The site on this DUF5333 domain-containing protein from Rhodovulum poses a mixed chemical problem: its mostly helical surface sets greasy side chains among charged ones, so a binder has to cover nonpolar surface while accommodating groups that prefer water.

Target sequence: MTAVISPLGRAAAFAAGLGLAATVSAAGAETRPALGEQTEIVRGLQVIATADMIRKKCPTIGARMLTAFGYMQRLKSKASRLGYPDAEIRAFVEDKAEKARVETAARNWLTARGVQLDEPPSYCPVGLAEIRSRTEIGRLLRARQ

Starting minibinder, 89 residues: SLGPALERSLDRLERLGAEDTPNAGRIFREMREAIEKSSPEVQGALQRAAEEAAAKDDPDLFLMRLARIRKAAGTASPDEELFLLLFDD

Computed backbone of the complex, before any changes:
Amino acid sequence: MTAVISPLGRAAAFAAGLGLAATVSAAGAETRPALGEQTEIVRGLQVIATADMIRKKCPTIGARMLTAFGYMQRLKSKASRLGYPDAEIRAFVEDKAEKARVETAARNWLTARGVQLDEPPSYCPVGLAEIRSRTEIGRLLRARQ
Amino acid sequence: SLGPALERSLDRLERLGAEDTPNAGRIFREMREAIEKSSPEVQGALQRAAEEAAAKDDPDLFLMRLARIRKAAGTASPDEELFLLLFDD
């Protein structure tokens, strides 16, 4: 019953009269790429997600939260300079599909490096290597003393 | 003004932030101004969070608690809300 109006037959029949034409014009209005197509922004979100997964799973690694806050601010500034309003940036970060895409990429990055997603200690060697190498991910992390 | 644990914790975050966070001076000036205008309940919660974080020697814990308290009070900055979307559990 979920599709009371057949999606194939009925949309064409109502082109003549109502607000359905308005919805078509809204789909074509943007000249700027969607924020999810900005590779540098999405890569930065993946860095954040990867660090967050490591700090949540590895008991001997924490996040440098102040450093992470600054990284987020620089990433947000980059999106703003590309022309995205604050409300659109926030909507993108809140979007469940975009968040899932970023998180999937982060998990793939981790498993490619030997992480077993259901084994929290397996996150630790990757996190420590990133810290030692001072990568973008490693700079957001610290080994606990 | 603010209580002593809260002042010390904000000062510590600002010093740490100046090394690695762009615009740390402006961020912490705006944050102090907002906290000074907040209710006694919010200031009290922040004082207790500062005391806990100082006891654990954990300024990152304080930053997370600060952002969460201010979000619950409706006074978090847009950047604090965005941060909690990215690092909140």

All structures and binding outcomes here are computed, not measured. Each candidate is made from the best design so far and compared with it.

### Candidate 1

E81P with F83W comes out far behind in the prediction. Proline gives up the binder's salt bridge to target Arg90 and may strain helix 5. Binder Phe83 sits against target Met65, Ala68, Phe69 and Met72, whereas the bulkier tryptophan keeps only Met65 and Phe69 in a shifted pose. Either change could be responsible.

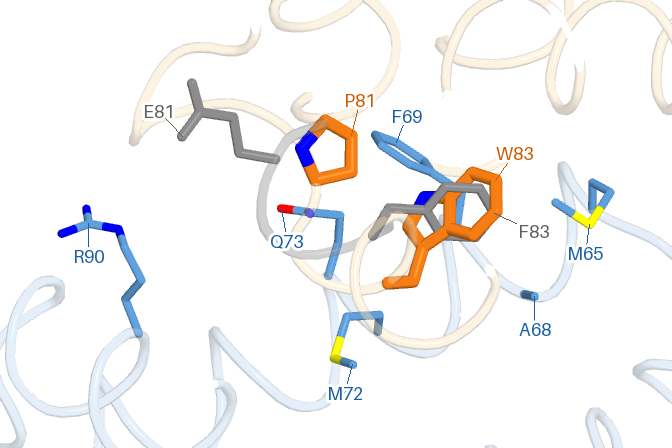
E81P and F83W, with old side chains gray, new ones orange, and target residues including Met65, Phe69 and Arg90 blue. Only one of the repeated predictions is pictured each time, with dashes for its possible hydrogen bonds; some don't hold up in repeat predictions, and the text doesn't count them.

### Candidate 2

D60M and E80S reduce predicted binding. Binder Asp60, in helix 4, pairs with target Arg142 and hydrogen-bonds to the Met65 backbone. Methionine merely rests against Met65, and the pose moves. Ser80 also loses most of the binder glutamate's contact with target Phe69.

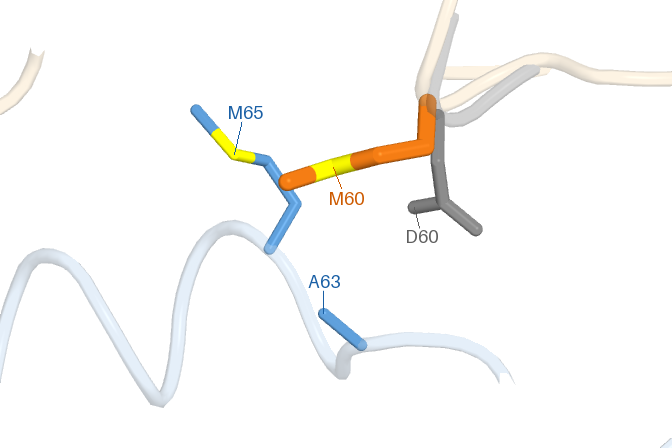
D60M beside target Ala63 and Met65, with the old binder laid onto the new pose.

### Candidate 3

With L16V and L85I, predicted binding is improved. In helix 1, binder Val16 meets target Leu66, where leucine had no stable contact. Binder Ile85 stays against target Val93 and Glu94 but drops a backbone hydrogen bond to Lys99. The pose shifts and binder Asp20 pairs with target Arg74, so repositioning may contribute. Both changes carry forward.

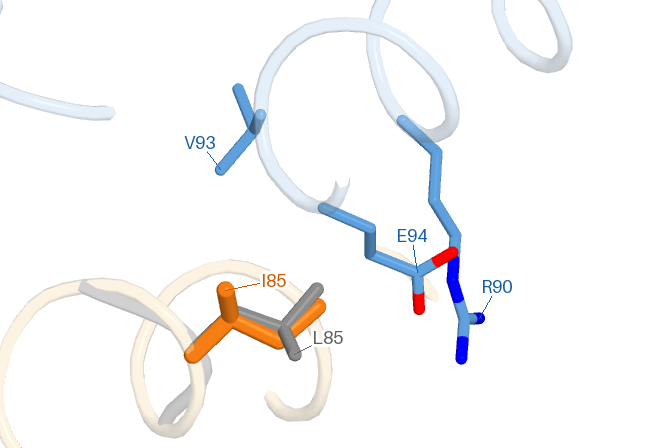
L85I next to target Arg90, Val93 and Glu94.

### Candidate 4

L82K plus F87M sharply reduces predicted binding. Binder Leu82 nestles among target Met72, Lys76 and Val93. Lysine instead brings a positive charge near target Arg90, a likely repulsion, and binder Glu81 loses its salt bridge there. Binder Met87 keeps most of the phenylalanine's contacts, trading target Ala68 for Met65.

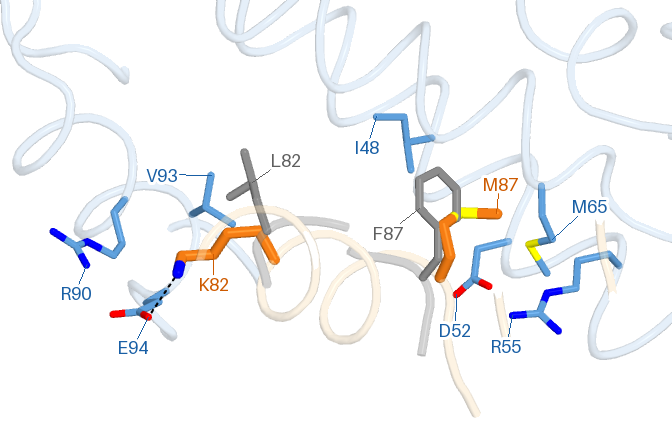
L82K and F87M with target residues including Ile48, Met65, Arg90 and Val93.

### Candidate 5

D20G and F87Y leave predicted binding about unchanged. Glycine removes the salt bridge to target Arg74. Tyrosine keeps a ring against target Ile48 and Ala68 and adds a hydrogen bond to the Ala68 backbone. Both may be tolerated, or their effects may cancel.

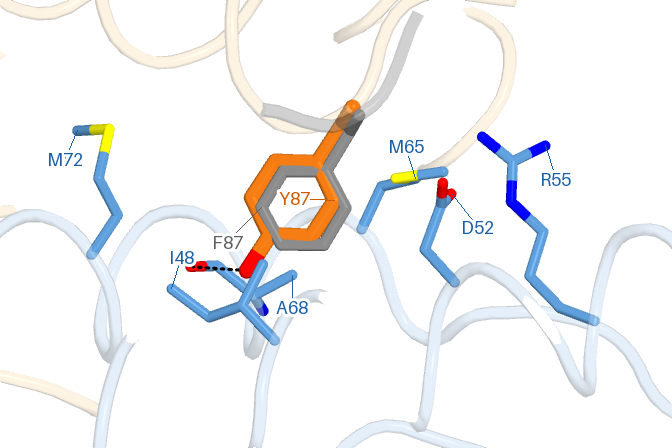
F87Y among target Ile48, Arg55, Met65 and Ala68.

### Candidate 6

D20E with D79E comes out roughly level in the prediction. Both lengthen an acid, and both lose a salt bridge. Binder Glu20 holds target Arg74 through a backbone hydrogen bond instead, while binder Glu79 leaves target Lys76 and lies against Phe69 and Gln73. Neither ion pair looks essential.

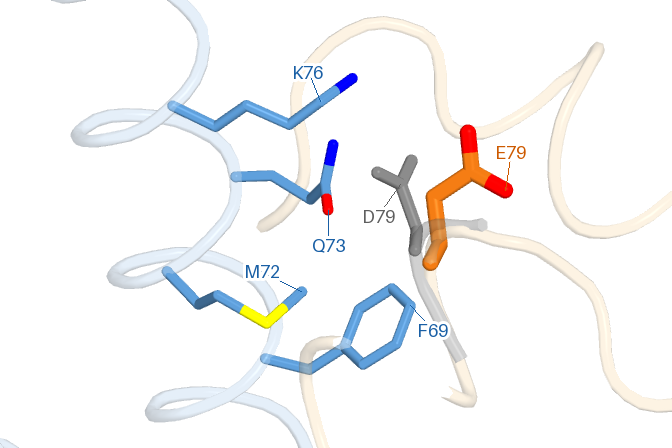
D79E near target Phe69, Gln73 and Lys76.

### Candidate 7

Predicted binding hardly moves with D20W and F83L. Tryptophan exchanges the salt bridge to target Arg74 for contact with Leu66, Phe69 and Gly70. The binder's smaller Leu83 keeps target Met65 and Phe69 but no longer reaches Ala68 or Met72. Added nonpolar contact in one place may offset the loss in the other.

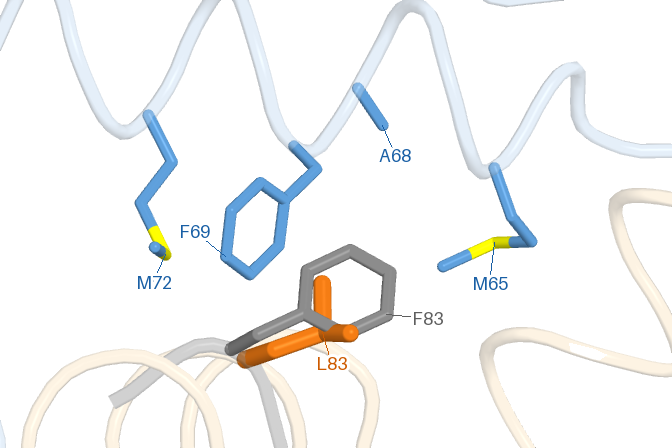
F83L facing target Met65, Ala68, Phe69 and Met72.

### Candidate 8

D20E and N23H make little difference to predicted binding. This time the glutamate leaves target Arg74 to hydrogen-bond with Thr67. Binder His23 hydrogen-bonds to target Gln73, which asparagine only grazed. Such bonds may gain little because they replace bonds to water.

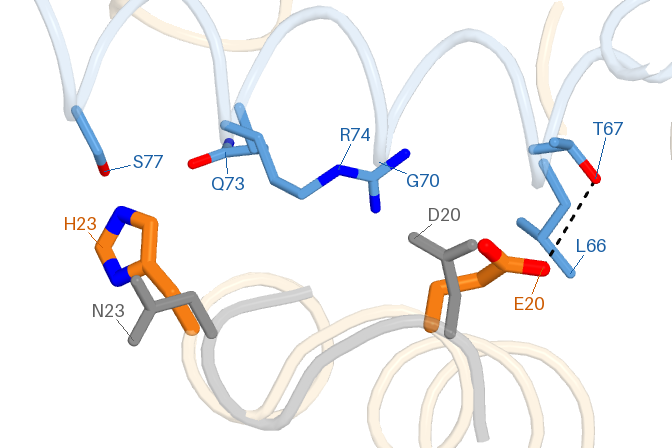
D20E and N23H with target Thr67, Gln73 and Arg74.

### Candidate 9

For D79L with L82I, predicted binding is essentially unchanged. Binder Leu79 forfeits the salt bridge to target Lys76 but covers Met72 and Gln73 as well as Phe69. Binder Ile82 retains the leucine's partners and adds target Arg90, suggesting that a similar aliphatic side chain fits here.

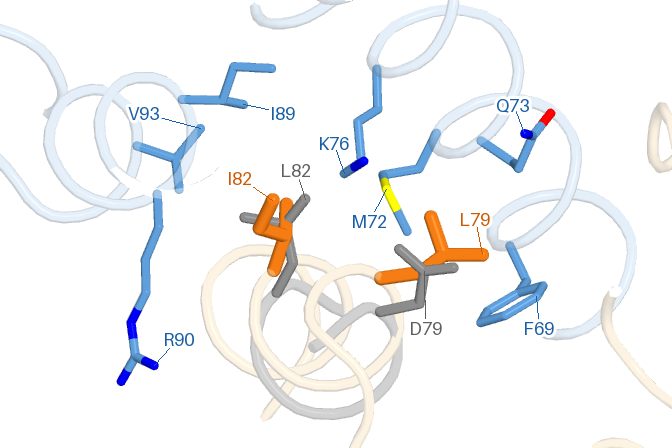
D79L and L82I against target Phe69, Met72, Lys76 and Val93.

### Candidate 10

E80K and L86F put the design far behind in the prediction. Binder Leu86 contacts target Ile48, Met72 and Val93. Phenylalanine keeps Val93 but abandons the others for Leu45, Ala49, Lys99 and Val102. Binder Lys80 leans on target Phe69, which glutamate only brushed, though the reversed charge may suit this arginine- and lysine-rich site poorly.

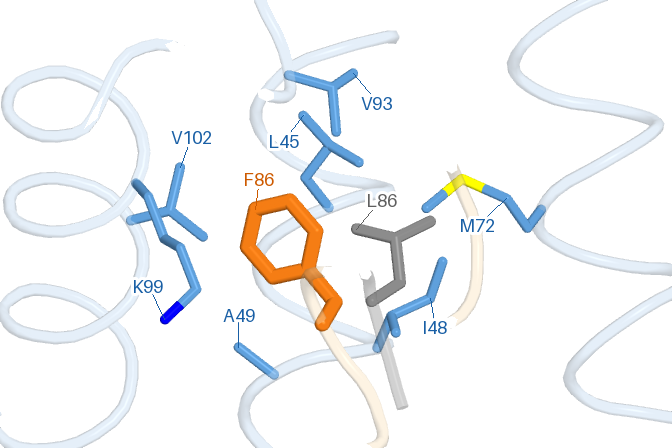
L86F with target residues including Leu45, Ile48, Val93 and Val102.

### Candidate 11

Pairing F28N with L86F leaves predicted binding about the same. Here the ring keeps all the leucine's partners and adds target Leu45, so it can evidently be accommodated. Binder Asn28 loses contact with target Phe69, while binder Asp20 switches from target Arg74 to Arg64 and Arg134.

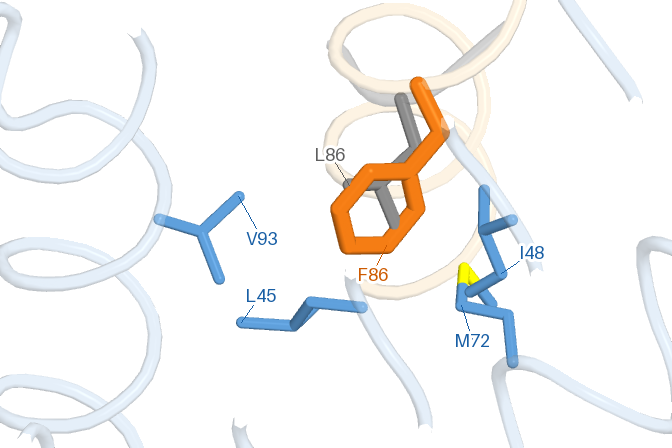
L86F among target Leu45, Ile48, Met72 and Val93.

### Candidate 12

M31E plus I85T is a near tie in the prediction. The binder's Met31 touches target Phe69, but glutamate finds no lasting partner. Threonine keeps target Val93 and loses the isoleucine's contact with Glu94. Neither lost contact appears critical.

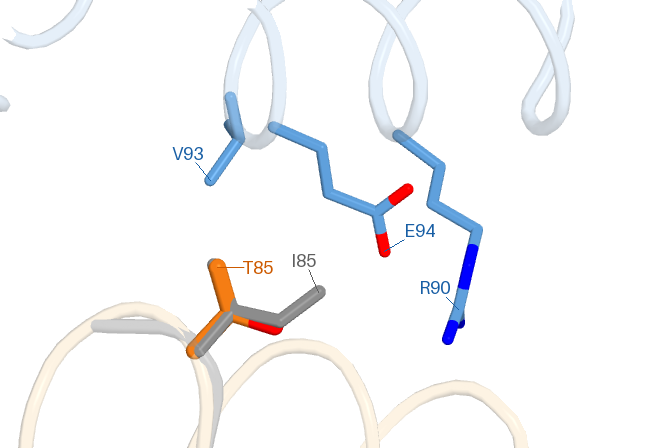
I85T beside target Arg90, Val93 and Glu94.

### Candidate 13

D79N with L86F comes out behind in the prediction. Neutral asparagine loses the salt bridge to target Lys76, although earlier candidates tolerate that loss. Binder Phe86 now gains target Ala49 but loses Val93, and binder Glu81 parts from target Arg90. The ring's effect may depend on whether it preserves the leucine's contacts.

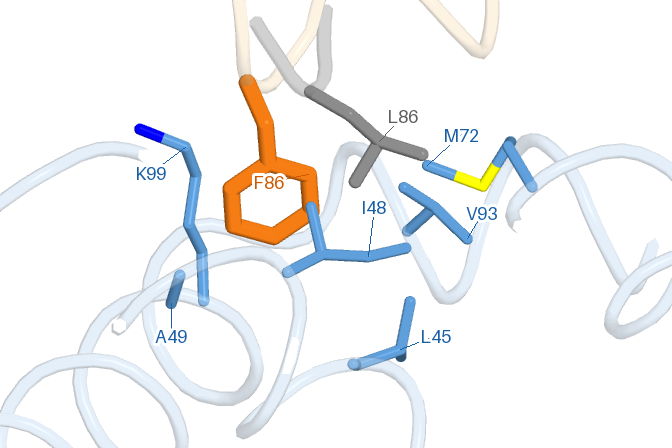
L86F near target Ile48, Ala49, Met72 and Val93.

### Candidate 14

D60V and F83V greatly reduce predicted binding. The complex cannot be modelled reliably, so there are no new contacts to interpret. Chemically, valine can supply neither the aspartate's charge for target Arg142 nor the phenylalanine's reach across target Met65, Ala68, Phe69 and Met72.

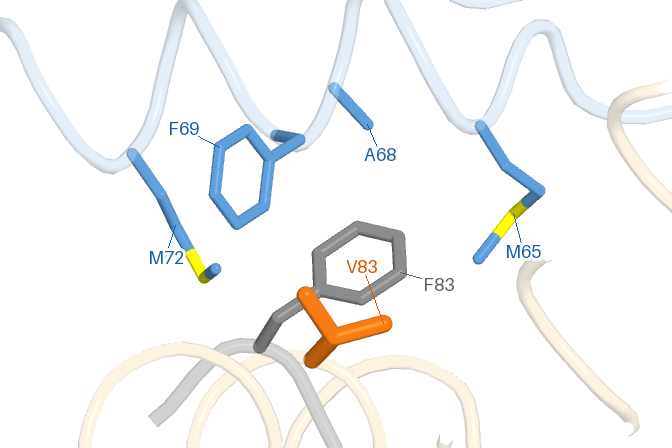
F83V with target Met65, Ala68, Phe69 and Met72.

### Candidate 15

With F28M and D60F, predicted binding is reduced. Binder residue 28 moves from target Phe69 to Leu66. Binder Phe60 lies against target Arg55 and Met65, but loses the Arg142 salt bridge and the hydrogen bonds to the Met65 and Leu66 backbone. Nonpolar bulk seems a poor substitute for those polar links.

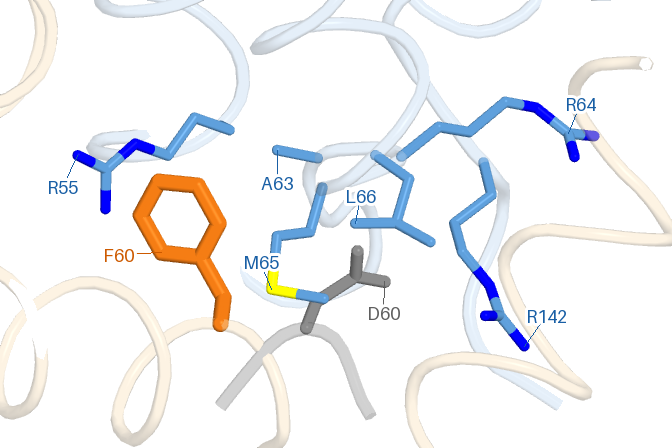
D60F among target Arg55, Met65, Leu66 and Arg142.

### Candidate 16

D60N together with L82K falls far behind in the prediction. No trustworthy placement emerges, so contacts cannot explain the result. Plausibly, asparagine removes the charge that pairs with target Arg142, while lysine again brings a like charge toward target Arg90.

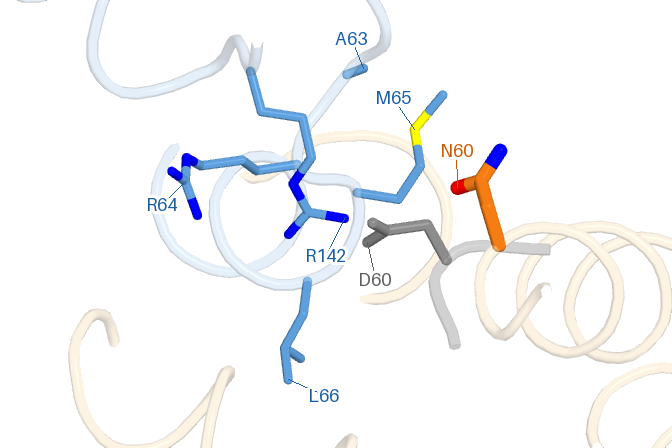
D60N near target Met65, Leu66 and Arg142, with the variant laid onto the earlier design's pose.

### Candidate 17

M31A with I85L comes out ahead in the prediction. Alanine gives up the methionine's contact with target Phe69, and the restored leucine touches target Val93 and Glu94 just as isoleucine does. These contacts don't explain the gain, and neither change is tested alone. Both are kept.

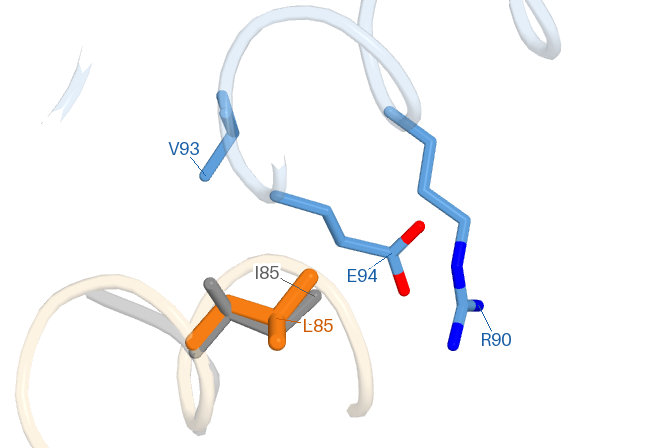
I85L alongside target Arg90, Val93 and Glu94.

### The final design and what the target wants

Candidate 17 is the best overall, far ahead of the start in the prediction and with a confidently modelled interface. Its net changes are L16V and M31A.

Final sequence: SLGPALERSLDRLERVGAEDTPNAGRIFREAREAIEKSSPEVQGALQRAAEEAAAKDDPDLFLMRLARIRKAAGTASPDEELFLLLFDD

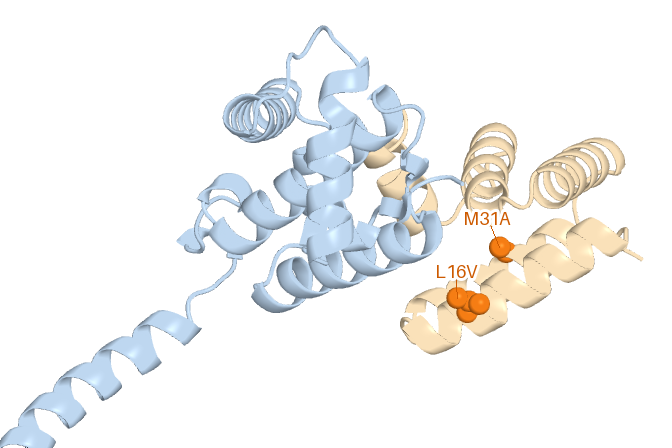
The final complex, with the target pale blue, the binder pale orange, and the L16V and M31A side chains as orange spheres.

The predictions favor a nonpolar face on binder helix 5, with aliphatic residues at 82, 85 and 86 and phenylalanines at 83 and 87, covering target Ile48, Met65, Phe69, Met72 and Val93. They also favor acids beside that face: binder Asp60 for target Arg142 and the nearby backbone, and binder Glu81 for target Arg90. Valine at 16 and alanine at 31 accompany the gains, while binder positions 20 and 79 accept varied chemistry.

Because the changes come in pairs, the cautions are inferences. The predictions lean against replacing binder Asp60, putting lysine at 80 or 82, or placing proline at 81. They also disfavor a much larger or much smaller side chain at 83, and make leucine a safer choice than phenylalanine at 86.